Student: Which surface of the target, a Rid family hydrolase from Streptomycetaceae, does this 68-residue minibinder cover?

The target sequence is: MTDITRIDPAELHPTSGYAHITVVEAGRTAHLAGQCPLDADEKLVGAGDLDAQIDQVVANALTALAAIGIGPERVVRSVVYVVGDRSEVLAGAWHRLAASPLAPALTTASTLLGVAALGYTGQLVEIDLTAALPG

The starting binder is: MKRGGSGGSEEEREELEELEDELLEMEEAVVEQMAENEDDPEKIRELVREFQELHAIRRELRRERKAL

Here is the predicted structure of the unmutated complex.
Amino acid sequence: MTDITRIDPAELHPTSGYAHITVVEAGRTAHLAGQCPLDADEKLVGAGDLDAQIDQVVANALTALAAIGIGPERVVRSVVYVVGDRSEVLAGAWHRLAASPLAPALTTASTLLGVAALGYTGQLVEIDLTAALPG
Amino acid sequence: MKRGGSGGSEEEREELEELEDELLEMEEAVVEQMAENEDDPEKIRELVREFQELHAIRRELRRERKAL
Repeated sequence: MTDITRIDPAELHPTSGYAHITVVEAGRTAHLAGQCPLDADEKLVGAGDLDAQIDQVVANALTALAAIGIGPERVVRSVVYVVGDRSEVLAGAWHRLAASPLAPALTTASTLLGVAALGYTGQLVEIDLTAALPG
Repeated sequence: MKRGGSGGSEEEREELEELEDELLEMEEAVVEQMAENEDDPEKIRELVREFQELHAIRRELRRERKAL
């Protein structure tokens, strides 16, 4: 038995790659700050280009995880924020994340939300991750 | 391999897309190694640096493709 268990009750709808429930055994939990599409100098990467911003958020999330010695397979909860009010834009963002090197993080208990704005000017996407450190 | 006529930029765009896809596959392979090295934080940091190098190349190729 692994220390991270995914549960998808048969009574709930089938998912699109995420899990309804992620259960984590006792241990240390890492809470990442929301990862934004900024470079190391706090400048927006991909102004007006959601896909470029998604790619940068993926790179930043992987960098943050690596700083605490883990890869994306240790993520147990993901929240994805996308600026917009159209479901097809949100679905596109989800699909790009799910096809990226961060994909294992999206196989967990996940939430996908459209929002009116995010914290940095021009920011279109942000991802908030929680991870379980190995024992 | 390249053909004349109306296919110049479109062929170049397709070639860049193929290279971007190859780089993405390489990025994924590097990141998968992080799971295999959970007990070696220095190796994980090395792997993320390798990922970052590949990502930077793919980002530049995407920029070139979008400019065509």

Tutor: It covers a helix and its neighboring loops, using two helices of its own. The target offers a nonpolar patch around Ala59, Leu62, Ala66 and Pro101, with acidic Asp49 and Asp55 toward one end and Glu73 and Arg74 toward the other. Every structure and binding effect we discuss is computed rather than measured.

Student: Do the binder replacements p.Leu24Asn and p.Met34Ile together hurt or help binding?

Tutor: They are predicted to hurt. In the binder's first helix, Leu24 rests on target Pro101, while Asn24 finds no lasting contact. Met34 lies against target Gly71, whereas Ile34 only grazes Gly71, Pro72 and Glu73. Binder Glu28 and Val31 also lose packing, although Pro41, Arg45 and Gln52 gain contacts. The first helix seems less well seated, but neither replacement can be singled out. The starting design remains the current lead.

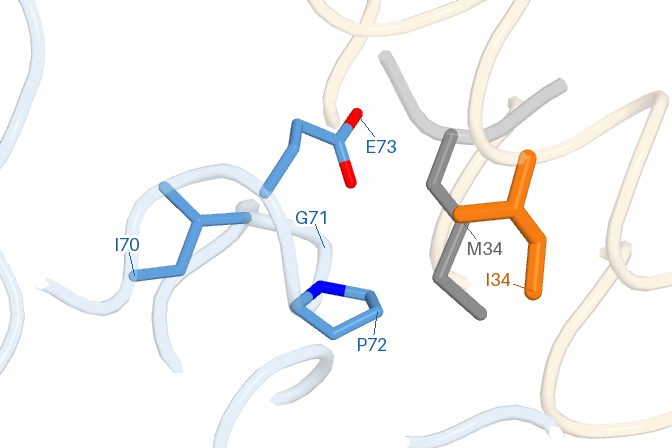
The p.Met34Ile replacement, with the old side chain gray, the new one orange, and target Ile70, Gly71, Pro72 and Glu73 blue. Throughout, dashed lines are the polar contacts of just the one model drawn; a bond that most other predictions lack is treated as absent in the text.

Student: How does p.Arg62Val compare with the current lead in affinity?

Tutor: Its predicted affinity falls far short. Arg62, in the binder's second helix, forms a salt bridge with target Asp49, despite lying near the target's positive Arg96. With valine, the binder has no reliable placement. A short nonpolar side chain presumably cannot maintain the link to Asp49.

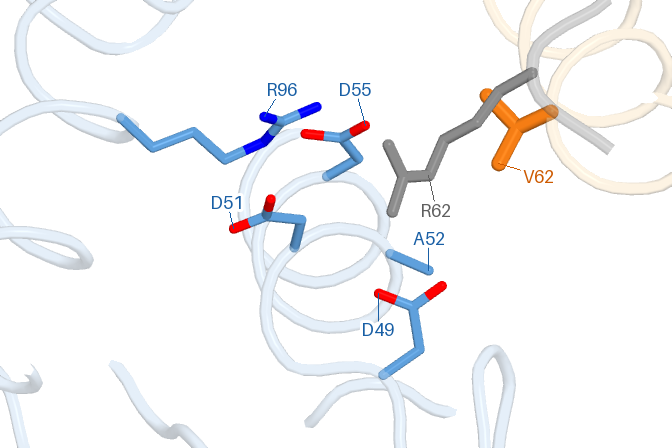
The p.Arg62Val replacement beside target Asp49, Asp51, Ala52, Asp55 and Arg96.

Student: Does p.Ile44Val with p.His55Lys raise binding?

Tutor: No, it sharply lowers predicted binding. On the binder's second helix, Ile44 covers target Ala66, Gly69 and Ile70, and His55 meets target Asp55 and Ala59. The variant's position is too uncertain to assign contacts. Shortening one side chain or exchanging the other's ring for a flexible, charged chain could cost packing.

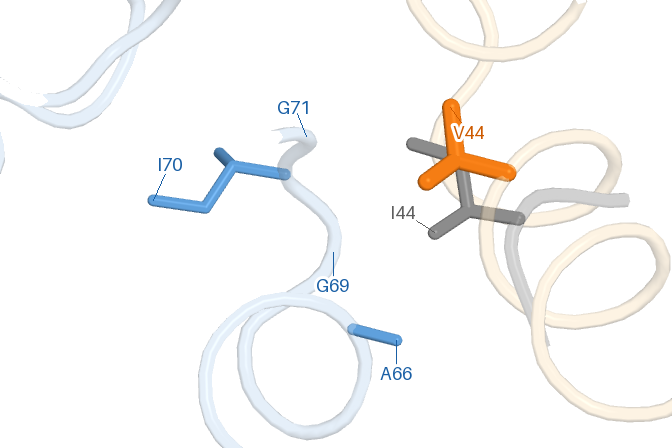
The p.Ile44Val replacement beside target Ala66, Gly69, Ile70 and Gly71.

Student: Is p.Arg3Lys likely to hurt the interaction?

Tutor: No, it is expected to stay about the same. Position 3 lies in a loop near the binder's beginning, where neither positive side chain keeps hold of the target. The replacement is not carried forward.

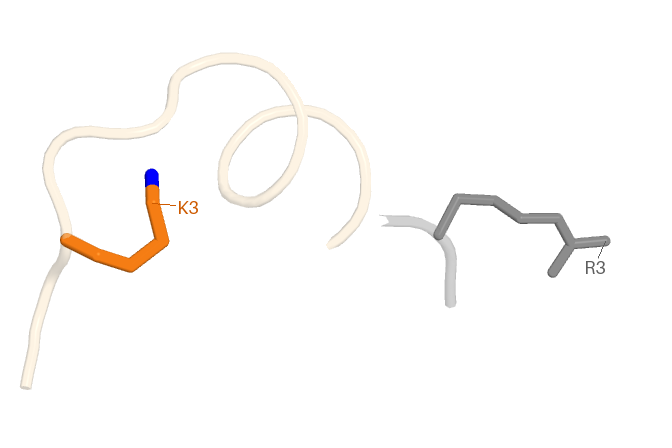
The p.Arg3Lys replacement, with the old binder laid onto the new pose and no target residue close enough to draw.

Student: Is binding worse or better with p.Ala35Arg?

Tutor: Far worse, by prediction. Small Ala35, in the binder's first helix, sits against target Glu73. Arginine might seem a natural partner for that acid, yet no dependable binding arrangement emerges. There may be too little room for it.

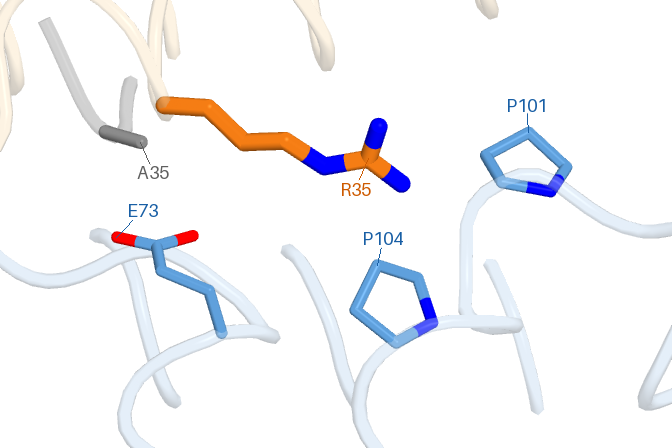
The p.Ala35Arg replacement with target Glu73, Pro101 and Pro104.

Student: Does p.Phe51Val hurt or help?

Tutor: It hurts modelled binding severely. From the binder's second helix, Phe51 reaches target Ala59, Leu62 and Pro101, and with valine the complex becomes uncertain. The large ring probably fills a nonpolar space between helix and loop that valine cannot span.

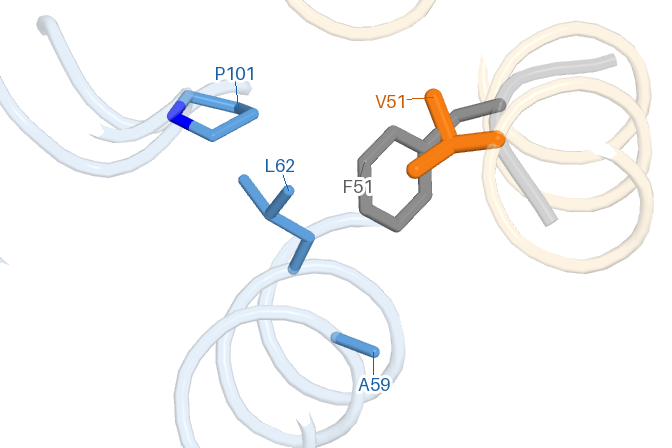
The p.Phe51Val replacement beside target Ala59, Leu62 and Pro101.

Student: How does the p.Arg62Tyr variant compare with the current lead?

Tutor: It outperforms it in predicted affinity and becomes the current lead. The binder's salt bridge to target Asp49 gives way to a hydrogen bond, and Tyr62 also lies against target Asp49 and Ala52. Tyrosine plausibly offers the reach and polar tip that valine lacks, without arginine's positive charge near target Arg96.

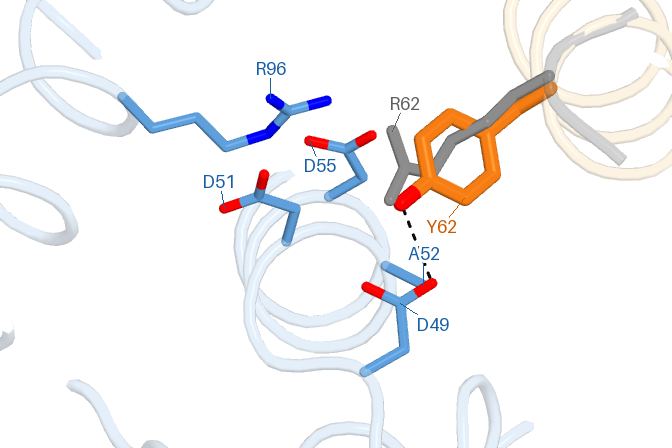
The p.Arg62Tyr replacement beside target Asp49, Asp51, Ala52, Asp55 and Arg96.

Student: Does adding p.Glu28Ile and p.Asp40Ser raise binding?

Tutor: It does in the prediction, and both join Tyr62 in the current lead. Binder Glu28 touches target Pro101, while Ile28 covers Ser100 as well. A nonpolar side chain may suit the proline ring better than an acid does. Position 40, in the binder's connecting loop, has no persistent target contact before or after. That makes Ile28 the likelier contributor, though no variant separates the two.

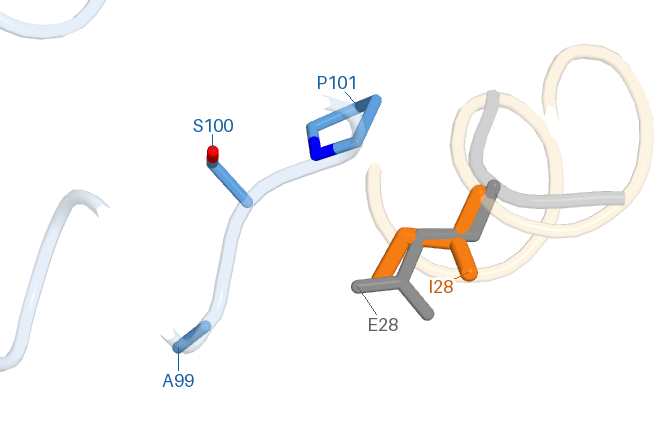
The p.Glu28Ile replacement beside target Ala99, Ser100 and Pro101.

Student: Is p.Leu19Gln likely to hurt the interaction?

Tutor: No, the computed interaction is essentially unchanged. Neither leucine nor glutamine engages the target from this spot on the binder's first helix. The current lead keeps Leu19.

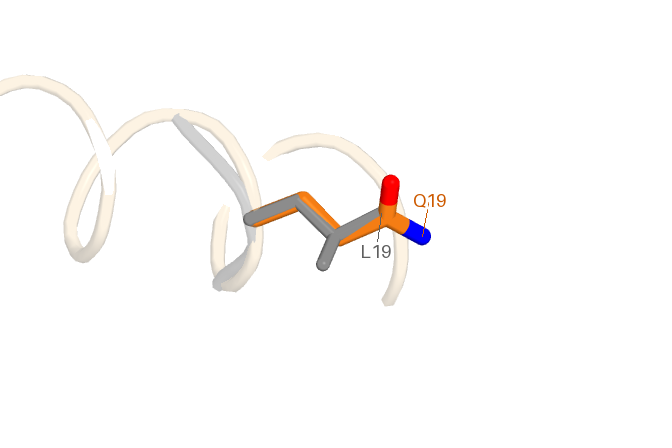
The p.Leu19Gln replacement, with no target residue close enough to draw.

Student: Is binding worse or better with p.Met34Ala and p.Ala35Val?

Tutor: Much worse, as modelled. Binder Ala34 loses methionine's contact with target Gly71, while Val35 touches target Pro72 in addition to Glu73. Binder Glu38 loses its salt bridge to target Arg74, and binder Pro41 and Arg45 pick up target Gly69 and Ala66, respectively. Moving bulk from position 34 to 35 may shift this end of the binder, but either replacement could be responsible.

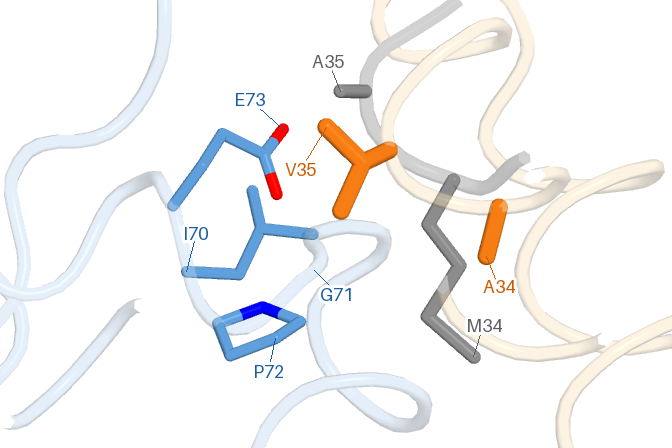
The p.Met34Ala and p.Ala35Val replacements beside target Ile70, Gly71, Pro72 and Glu73.

Student: Does p.Phe51Val combined with p.Arg58Tyr hurt or help?

Tutor: It is predicted to hurt greatly. In the current lead, Phe51 occupies the nonpolar patch and Arg58 forms a salt bridge with target Asp55. The variant cannot be placed with confidence. Since p.Phe51Val alone is already so damaging, this says little about tyrosine at 58.

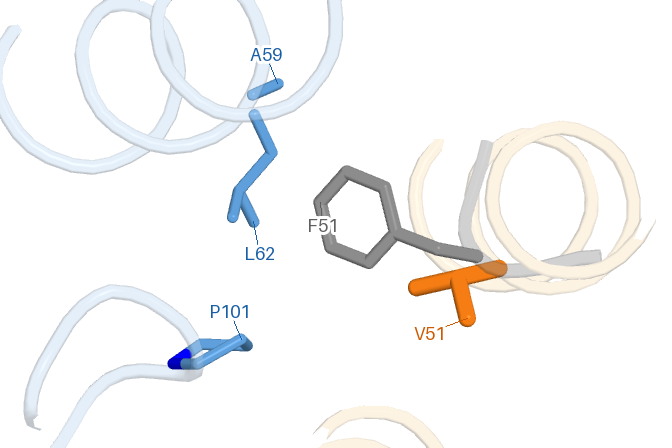
The p.Phe51Val replacement, with the variant laid onto the earlier design's pose beside target Ala59, Leu62 and Pro101.

Student: How does the variant with p.Leu24Phe and p.Ile44Val compare with the current lead?

Tutor: It falls far short in computed affinity. Binder Phe24 retains target Pro101 and adds Ser100, while Val44 meets target Ala66, Gly69 and Ile70, just as isoleucine does. These contacts do not explain the drop. Both variants containing Val44 fare badly, which casts suspicion on it, but each carries another replacement.

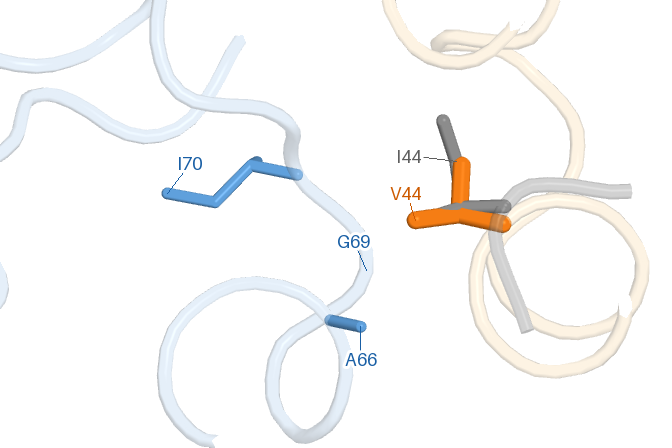
The p.Ile44Val replacement beside target Ala66, Gly69 and Ile70.

Student: Do p.His55Phe and p.Arg59Lys raise binding?

Tutor: They do, by prediction, and both enter the current lead. Binder Phe55 keeps histidine's contacts with target Asp55 and Ala59 and extends to Gln56. One helical turn along, binder Arg59 leans on target Val45, whereas Lys59 hydrogen bonds to target Gln56. Broader ring packing, the new hydrogen bond or both could account for the gain.

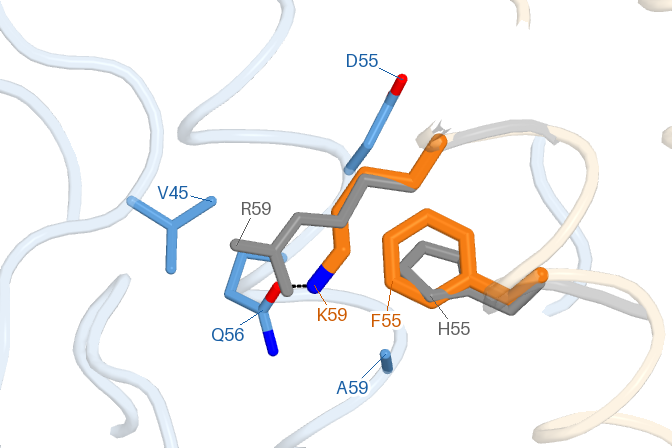
The p.His55Phe and p.Arg59Lys replacements beside target Val45, Asp55, Gln56 and Ala59.

Student: Are p.Glu38Ser and p.Phe55Tyr likely to hurt the interaction?

Tutor: No, it is predicted to stay much the same, so the current lead stands. In the binder's loop, Glu38 pairs with target Arg74 but sits near the like-charged Glu73. Ser38 has neither interaction and only brushes target Glu73 and Pro134. Binder Tyr55 preserves the ring contacts and hydrogen bonds to the side chain and backbone of target Gln56, while binder Lys59 gains contact with target Val45. Gains and losses may cancel, or each may matter little.

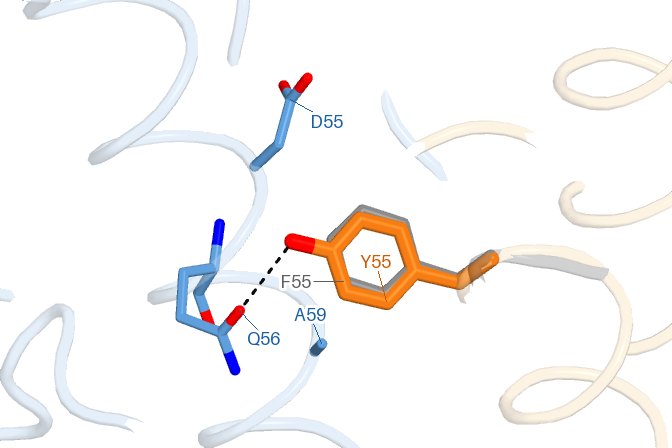
The p.Phe55Tyr replacement beside target Asp55, Gln56 and Ala59.

Student: Is binding worse or better with p.Arg58Met and p.Lys59Asn?

Tutor: Worse, in the prediction. Binder Met58 only skims target Asp55, where arginine makes a salt bridge, and Asn59 scarcely reaches target Gln56, where lysine makes a hydrogen bond. Losing these polar links apparently outweighs any relief from removing a positive charge near target Arg96.

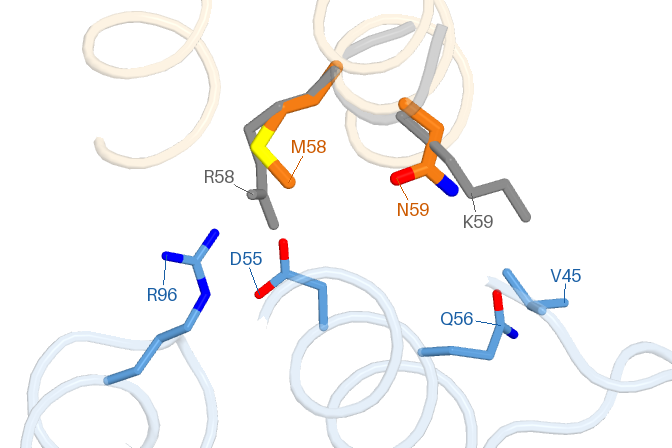
The p.Arg58Met and p.Lys59Asn replacements beside target Val45, Asp55, Gln56 and Arg96.

Student: Do p.Leu24Ser and p.Ile28Ser hurt or help?

Tutor: They hurt predicted binding badly. Binder Leu24 and Ile28 both rest on target Pro101, with Ile28 also touching Ser100. The serine variant yields no trustworthy arrangement, probably because small polar side chains leave that loop poorly covered.

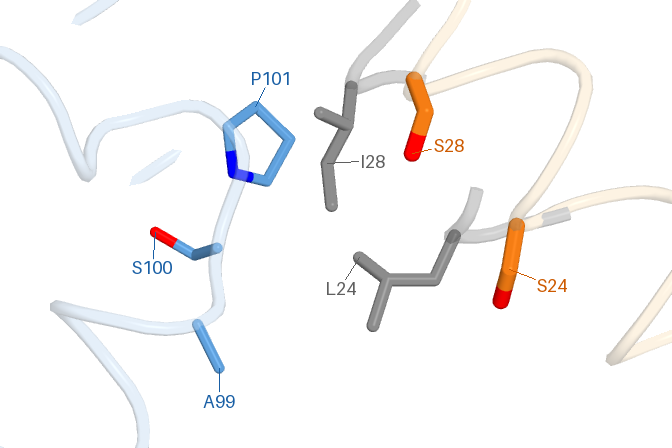
The p.Leu24Ser and p.Ile28Ser replacements beside target Ala99, Ser100 and Pro101.

Student: Which design is best overall?

Tutor: The one carrying p.Glu28Ile, p.Asp40Ser, p.His55Phe, p.Arg59Lys and p.Arg62Tyr. It is predicted to bind far better than the start, and its confidently modelled interface also includes a salt bridge from binder Lys66 to target Asp49.

Its sequence is: MKRGGSGGSEEEREELEELEDELLEMEIAVVEQMAENEDSPEKIRELVREFQELFAIRKELYRERKAL

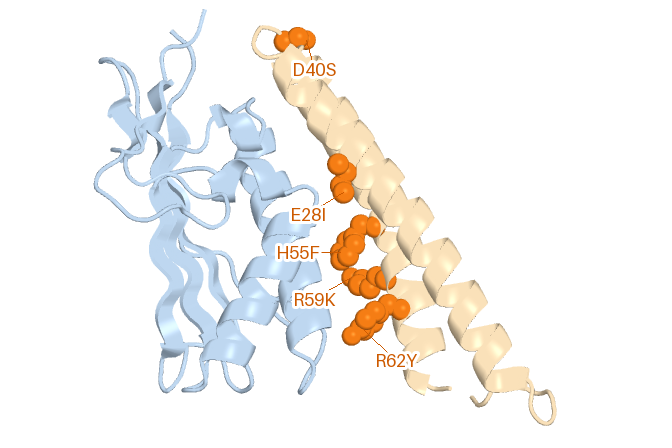
The whole final complex, with the target pale blue, the binder pale orange and the side chains that differ from the start as orange spheres.

Student: What does this target want from a binder?

Tutor: The predictions favor a well-filled nonpolar center. The clearest case is a large ring at binder position 51, against target Ala59, Leu62 and Pro101. Around it, binder Leu24, Ile28 and Val31 cover target Pro101, and Ile44 and Val48 cover target Ala66, though none of these is tested alone.

Toward the acidic end, they favor rings and long polar side chains on the binder: phenylalanine or perhaps tyrosine at 55, Arg58 for target Asp55, Lys59 for target Gln56, and Tyr62 for target Asp49. At the opposite end, they favor keeping binder Met34 and a small Ala35.

They argue against valine at binder position 51 or 62 and arginine at 35. On the weaker evidence of paired replacements, they also discourage small polar residues at 24 and 28, shortening Ile44, and giving up the polar links at 58 and 59.